A nanobody against a BlaI/MecI/CopY family regulator

The surface covered by this nanobody spanned an arginine-rich helix, a neighbouring strand and loop, and the end of another helix. It belonged to a BlaI/MecI/CopY family transcriptional regulator from the PVC group. All structures and binding effects described here were computed, and none was measured.

Target sequence: MDRCEPDKLSRRERQIMDLLFENKELSALDVQERMEDAPGYSAVRTMLRLLEEKGHVTHRTSGRKYLYTPVQSRRSASRGAMRRLLNTFFDNSAEQAIASLLDISSGKLNPEEYGRLSALIEKAKRR

Starting nanobody: QVQLQESGGGLVQPGGSLRLSCAASGTSSSLYSMGWYRQAPGKERELVASINDDGEIKYAESVEGRFTISRDNVKNTLYLQMNSLKPEDTAMYYCRDYIFYSWGQGTQVTVSS

Modelled complex:
């Protein structure tokens, strides 16, 4: 079975995913009505089917229509992206990843932000 | 990359039960966000059940109430308990890892009278 990469979403597919993350459940018509510069209904249905084949959405029946939802919550999807980044570039080391983020952010954090980061670290140590 | 291997498929009569297993191995084998999919001949692959790292579970409406997804992070194994099986449940069943987008090879489930 060929794998589809989540990062290979078309611009339109990404628009649809954003709408689904912002709204719990949407029909194909709901998606079309909310899309900026919306394509035809058939095209929207085709994109939703493709997103489902790629594993990004699922649906349930409500009356005579489907209601689509993301398979993962936005929070879960973003945590997965972080785990992939750690695995790919940082040998699954949070320390290396944090060091890199601080390096990139050099001079862009104020003392209050550093204080909050230190507090998060202290909180994590207690668990 | 994570490697996934399904097992537990087979031939069963309508109304019967099967339990599918998906063993995860590889560089990062902890189970976080995982799912079961199925593909019947001539049909598109569809989501059956998913469980995310928060423990939230989703089911396809066609299986809700009959199937139960669970995971054992000590054994790094995802399960699908399938009860009250129907002929329309006949399909190749695949395990999926949402972190690394891996698929298993599949295990066949056949429900026939």

Residues were numbered sequentially along each chain, without an antibody numbering scheme. At the outset, the binder's CDR3 lay against the target's Val71, Gln72 and the helix from Gly80 to Asn87. CDR1 and CDR2 met the stretch from Gln72 to Arg83, while the framework reached residues including Arg49 and Gly55. Each round made swaps in the binder and was compared with the best design so far, the reference.

The first round made the CDR3 swap I99V, and the modelled interface improved. Like isoleucine, valine rested against the target's Gly80 and Arg83 and made a backbone hydrogen bond to Arg84. Elsewhere, the binder's Ser33 lost its hydrogen bond to Ser76. A shorter branched side chain may have fitted the helix more comfortably, though the contacts did not explain the gain. This became the reference.

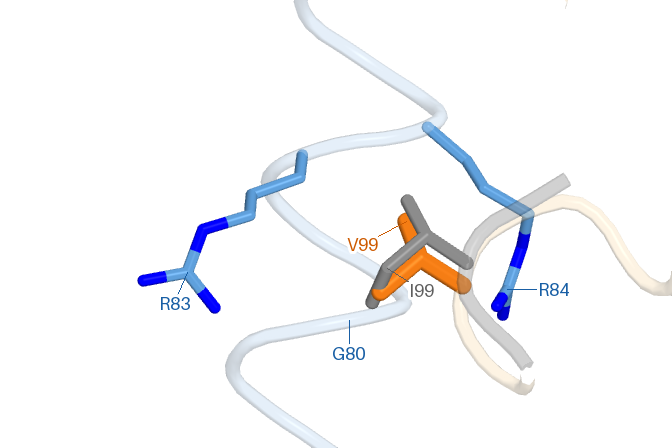
I99V beside target Gly80, Arg83 and Arg84, with the old side chain gray, the new one orange and the target blue. In every panel, a dashed line is a polar contact in that particular model; a bond that most other predictions lack is treated as absent in the text.

Round two combined Y32R in CDR1 with D53G in CDR2, and the modelled interface deteriorated. Tyr32 had leaned on the target's Arg83, whereas arginine found no stable partner. Gly53 hydrogen-bonded to Ser76 through its backbone but gave up aspartate's salt bridges to Arg79 and Arg83. Adding positive charge and removing negative charge probably suited this basic helix poorly, though either swap could have been responsible.

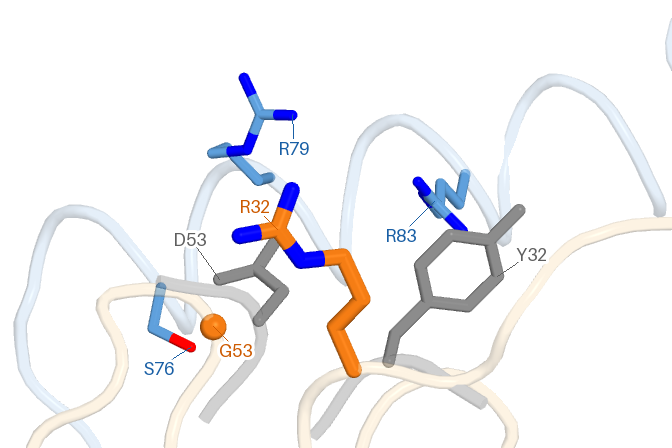
D53G and Y32R with target Ser76, Arg79 and Arg83.

Next came Y98T with F100S, a pair far inferior by the score. In the reference, Tyr98 covered the target's Val71 and Gln72, and Phe100 lay against Arg84 and Asn87. With both CDR3 rings replaced by small polar groups, the binder could not be placed reliably.

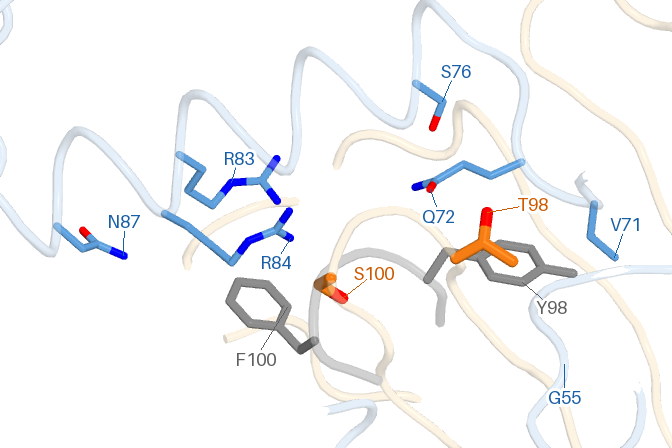
Y98T and F100S with target Gly55, Val71, Gln72, Ser76, Arg83, Arg84 and Asn87.

With F100T alone, in round four, the modelled interface deteriorated sharply. Again no dependable binding arrangement emerged, so this position was enough to upset the prediction. A phenyl ring can lie along an arginine's side chain, and threonine was presumably too small to cover Arg84 and Asn87 that way.

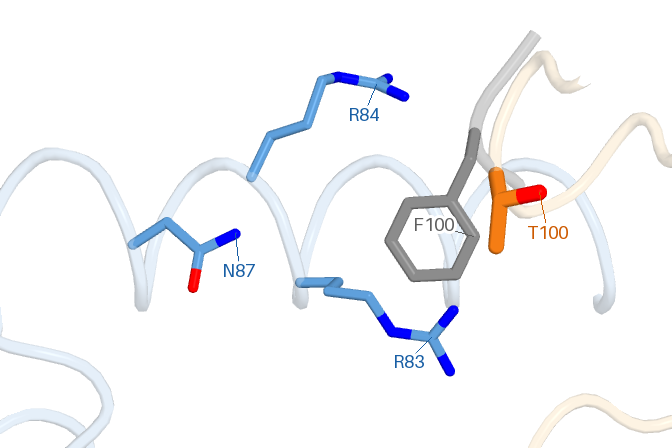
F100T with target Arg83, Arg84 and Asn87.

Round five paired D53E with Y101L and scored about level with the reference. Glu53 in the binder kept the salt bridges to Arg79 and Arg83, trading a hydrogen bond to Ser76 for packing against Arg79. In CDR3, Leu101 still touched the target's Asp7 and Arg84 but lacked tyrosine's hydrogen bond to Arg84. Neither hydrogen bond seemed essential, and the reference stayed.

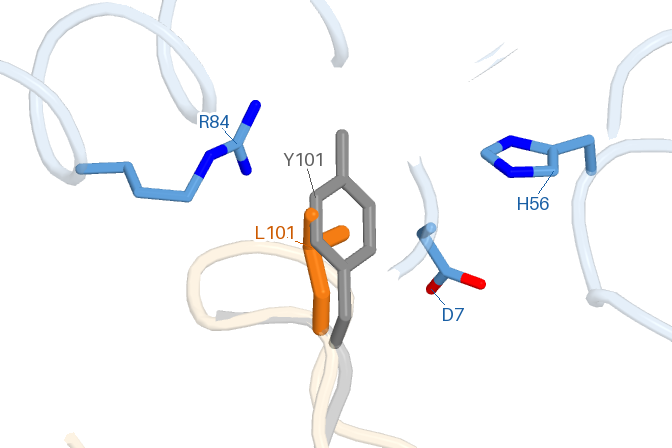
Y101L with target Asp7, His56 and Arg84.

Y32R and F100R together proved far inferior by the score in round six. The model found no trustworthy placement once the rings facing the target's Arg83, Arg84 and Asn87 were gone. Repulsion between arginines was a plausible cause, although losing Phe100 had already been damaging without added charge.

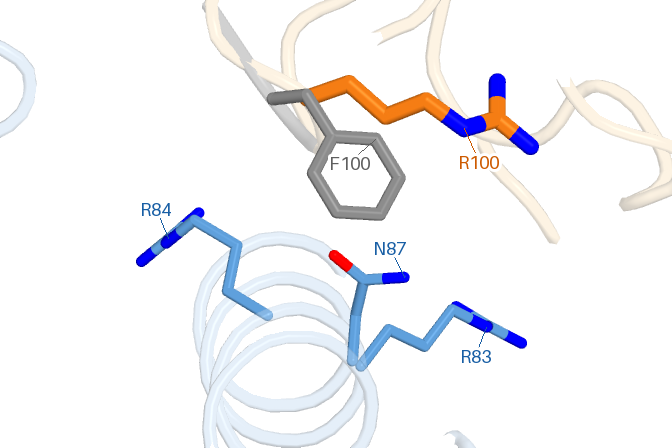
F100R, overlaid on the earlier design's pose, with target Arg83, Arg84 and Asn87.

Round seven brought R96K and Y98L into CDR3, and the modelled interface improved greatly. Lys96 preserved arginine's hydrogen bond to the backbone of the target's Lys54. Leu98 stayed against Gln72 but let go of Val71, while the binder's Phe100 gained contact with Arg83 and Asn52 with Ser76. The smaller side chains may have let the loops settle onto the helix, but neither swap was tested alone. Both joined Val99 in the new reference.

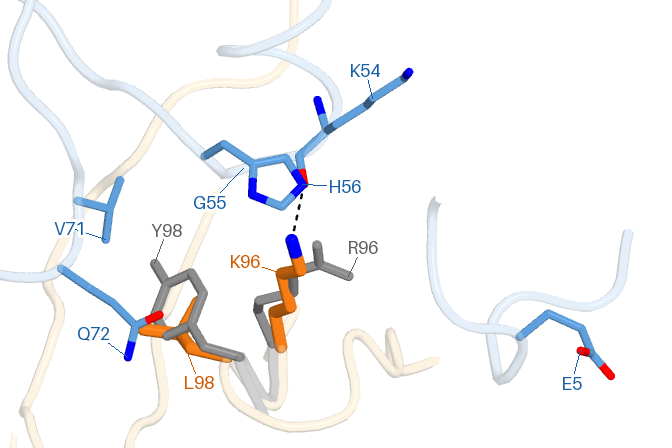
Y98L and R96K with target Glu5, Lys54, Gly55, His56, Val71 and Gln72.

When round eight tried L98F, the modelled interface deteriorated markedly. The ring reached Val71 as well as Gln72, as tyrosine had. However, the binder's Ser33 lost its hydrogen bond to Gln72, Asn52 left Ser76, and Phe100 left Arg83. This suggested that a ring here gained local contact at the expense of the wider fit, and that leucine had contributed to the previous advance.

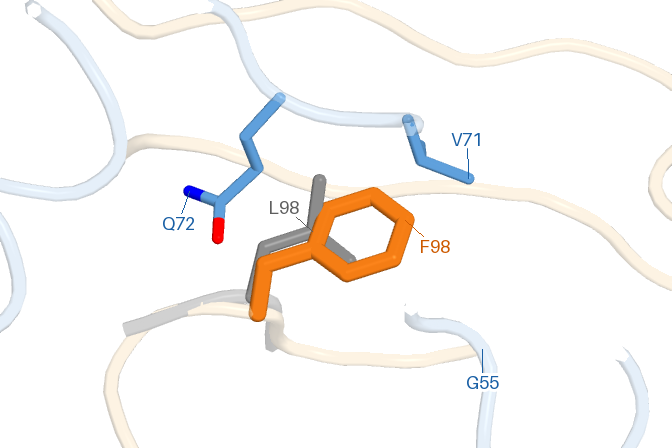
L98F with target Gly55, Val71 and Gln72.

The CDR1 swaps Y32L and S33P, in round nine, left the score essentially unchanged. Leu32 only grazed the target's Arg83, where tyrosine had packed. Pro33 gave up serine's hydrogen bond to Gln72 and brushed Gln72, Ser76 and Arg83. The binder's Lys58 exchanged a hydrogen bond to the Pro70 backbone for contact with Val71. These CDR1 contacts appeared replaceable, and the reference stood.

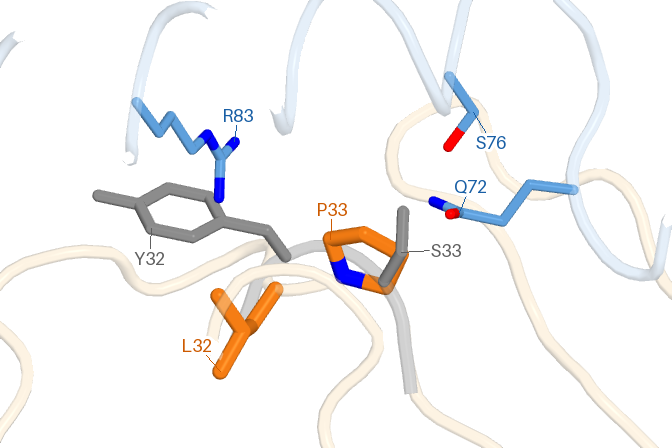
S33P and Y32L with target Gln72, Ser76 and Arg83.

In round ten, S50G and D53Q in CDR2 were comparable to the reference by the score. Ser50 had scarcely reached the target's Val71, and glycine made no lasting contact. Gln53 replaced aspartate's salt bridges and Ser76 hydrogen bond with packing on Arg79 and a hydrogen bond to Arg83. The binder's Asp54 now paired with Arg79, perhaps compensating, and Ser33 bonded to Ser76, while Asn52 slipped off Ser76 and Phe100 off Arg83. Neither swap was kept.

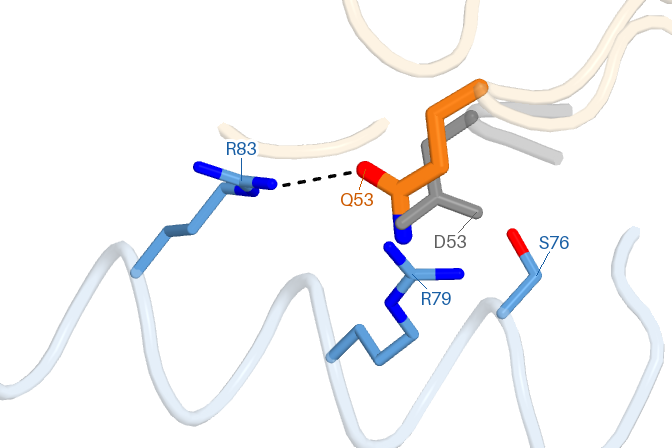
D53Q with target Ser76, Arg79 and Arg83.

Round eleven introduced S33L and N52Y, and the modelled interface deteriorated severely. Ser33 had hydrogen-bonded to the target's Gln72, and Asn52 had sat against Ser76. With both enlarged, the binder had no convincing position. Crowding seemed likelier than the missing hydrogen bond, which Pro33 had also lacked.

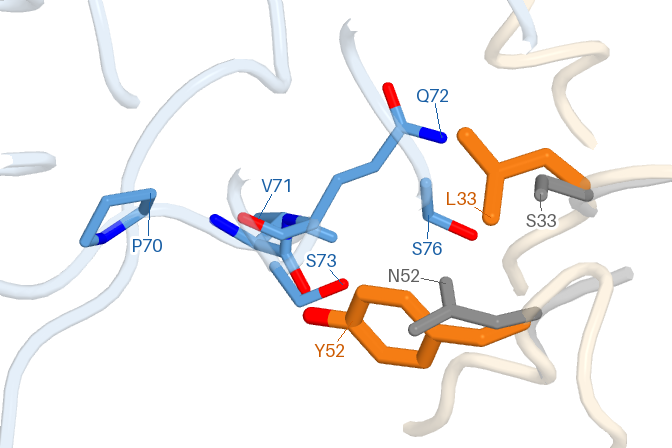
N52Y and S33L, overlaid on the earlier design's pose, with target Pro70, Val71, Gln72, Ser73 and Ser76.

The modelled interface held steady under D54E in round twelve. Aspartate had hardly touched the target's Arg75, whereas the longer glutamate packed against it and formed a salt bridge. The binder's Asn52 and Asp53 both lost their hold on Ser76, possibly cancelling the benefit, and the swap was left behind.

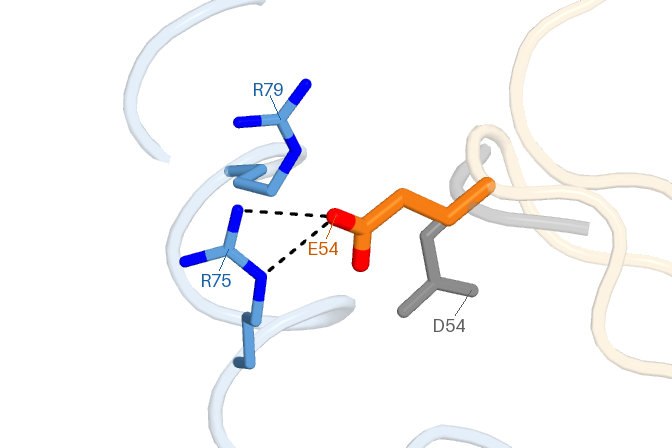
D54E with target Arg75 and Arg79.

Round thirteen, Y101D, also made little difference to the score. Tyr101 had lain against the target's His56 and Arg84 and hydrogen-bonded to the latter. Aspartate merely skimmed Asp7 and His56, and the binder's Val99 lost contact with Arg83. The ring at 101 apparently contributed little, but the reference was retained.

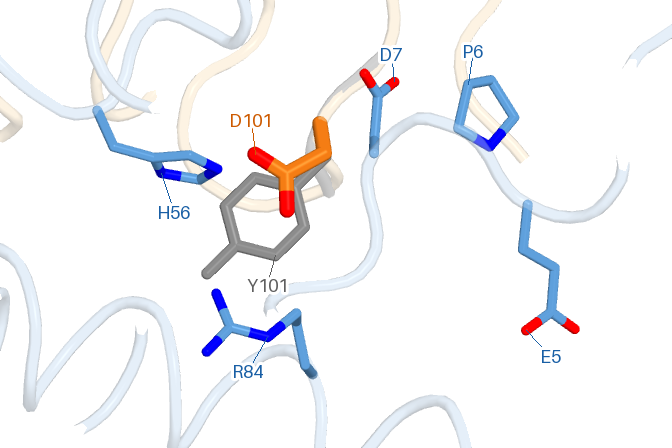
Y101D with target Glu5, Pro6, Asp7, His56 and Arg84.

L98K with F100M, in round fourteen, was far inferior by the score. Leu98 had rested on the target's Gln72, and Phe100 on Arg83, Arg84 and Asn87, but this variant yielded no credible complex. Lysine brought charge to a snug site and methionine lacked a flat ring, and either might have been the cause.

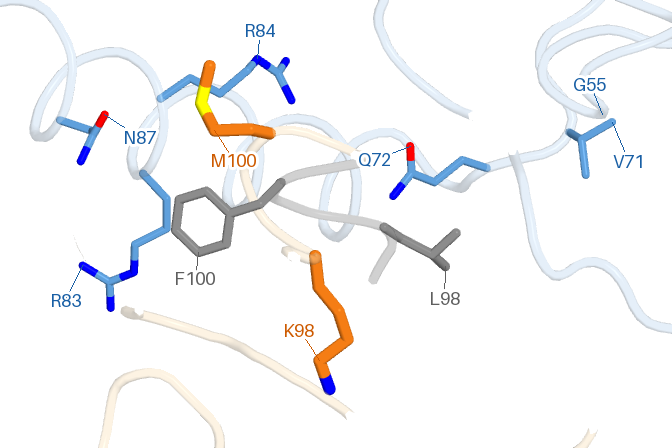
F100M and L98K with target Gly55, Val71, Gln72, Arg83, Arg84 and Asn87.

After N52D in round fifteen, the modelled interface was much as before. Aspartate touched the target's Ser76 more lightly than asparagine had, while the binder's Ser33 gained a hydrogen bond to it. The similar size probably made the swap tolerable, but it was not adopted.

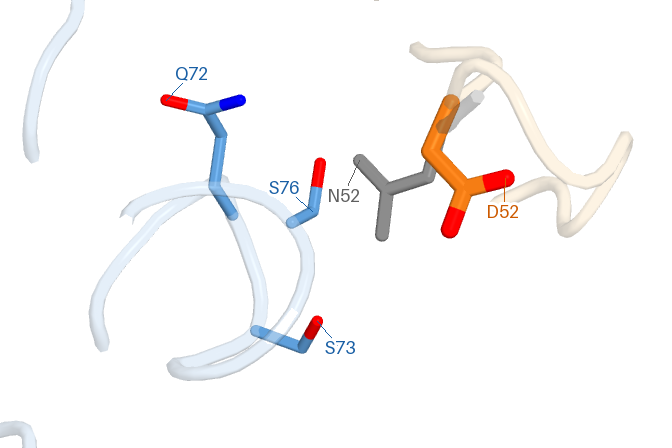
N52D with target Gln72, Ser73 and Ser76.

Round sixteen joined S33P to F100L, and the result was inferior by the score. Leu100 kept contact with the target's Arg84 and Asn87 but not Arg83. Pro33 again lost the Gln72 hydrogen bond and made only glancing contacts. The binder's Tyr32 left Arg83 and Asp53 lost its bond to Ser76, while Lys58 met Val71. Since proline had been tolerated alongside Y32L, leucine at 100 was the likelier cause.

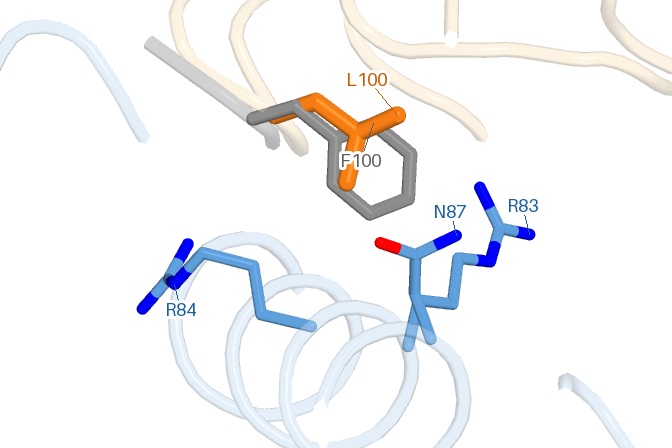
F100L with target Arg83, Arg84 and Asn87.

The best design overall was therefore that of round seven, carrying R96K, Y98L and I99V. It was far superior to the start by the score, with moderate confidence in its predicted interface.

Final nanobody: QVQLQESGGGLVQPGGSLRLSCAASGTSSSLYSMGWYRQAPGKERELVASINDDGEIKYAESVEGRFTISRDNVKNTLYLQMNSLKPEDTAMYYCKDLVFYSWGQGTQVTVSS

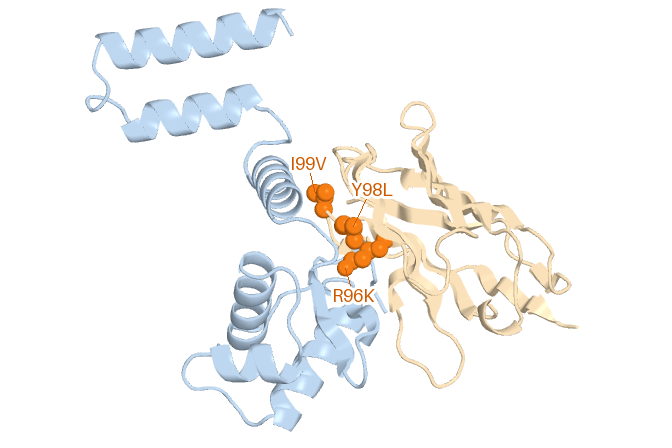
The final complex, with the target pale blue, the binder pale orange and the side chains differing from the start as orange spheres.

For this target, the predictions favored an interface carried by CDR3: phenylalanine at 100 across Arg83, Arg84 and Asn87, compact valine at 99 over Gly80, and leucine rather than a ring at 98 beside Gln72, accompanied by lysine at 96. Near Arg79 and Arg83, they accepted an acidic or amide side chain at binder position 53, and they allowed latitude at 54 and 101. They disfavored every design that replaced Phe100, added arginines facing the basic helix, or put bulky side chains at both 33 and 52.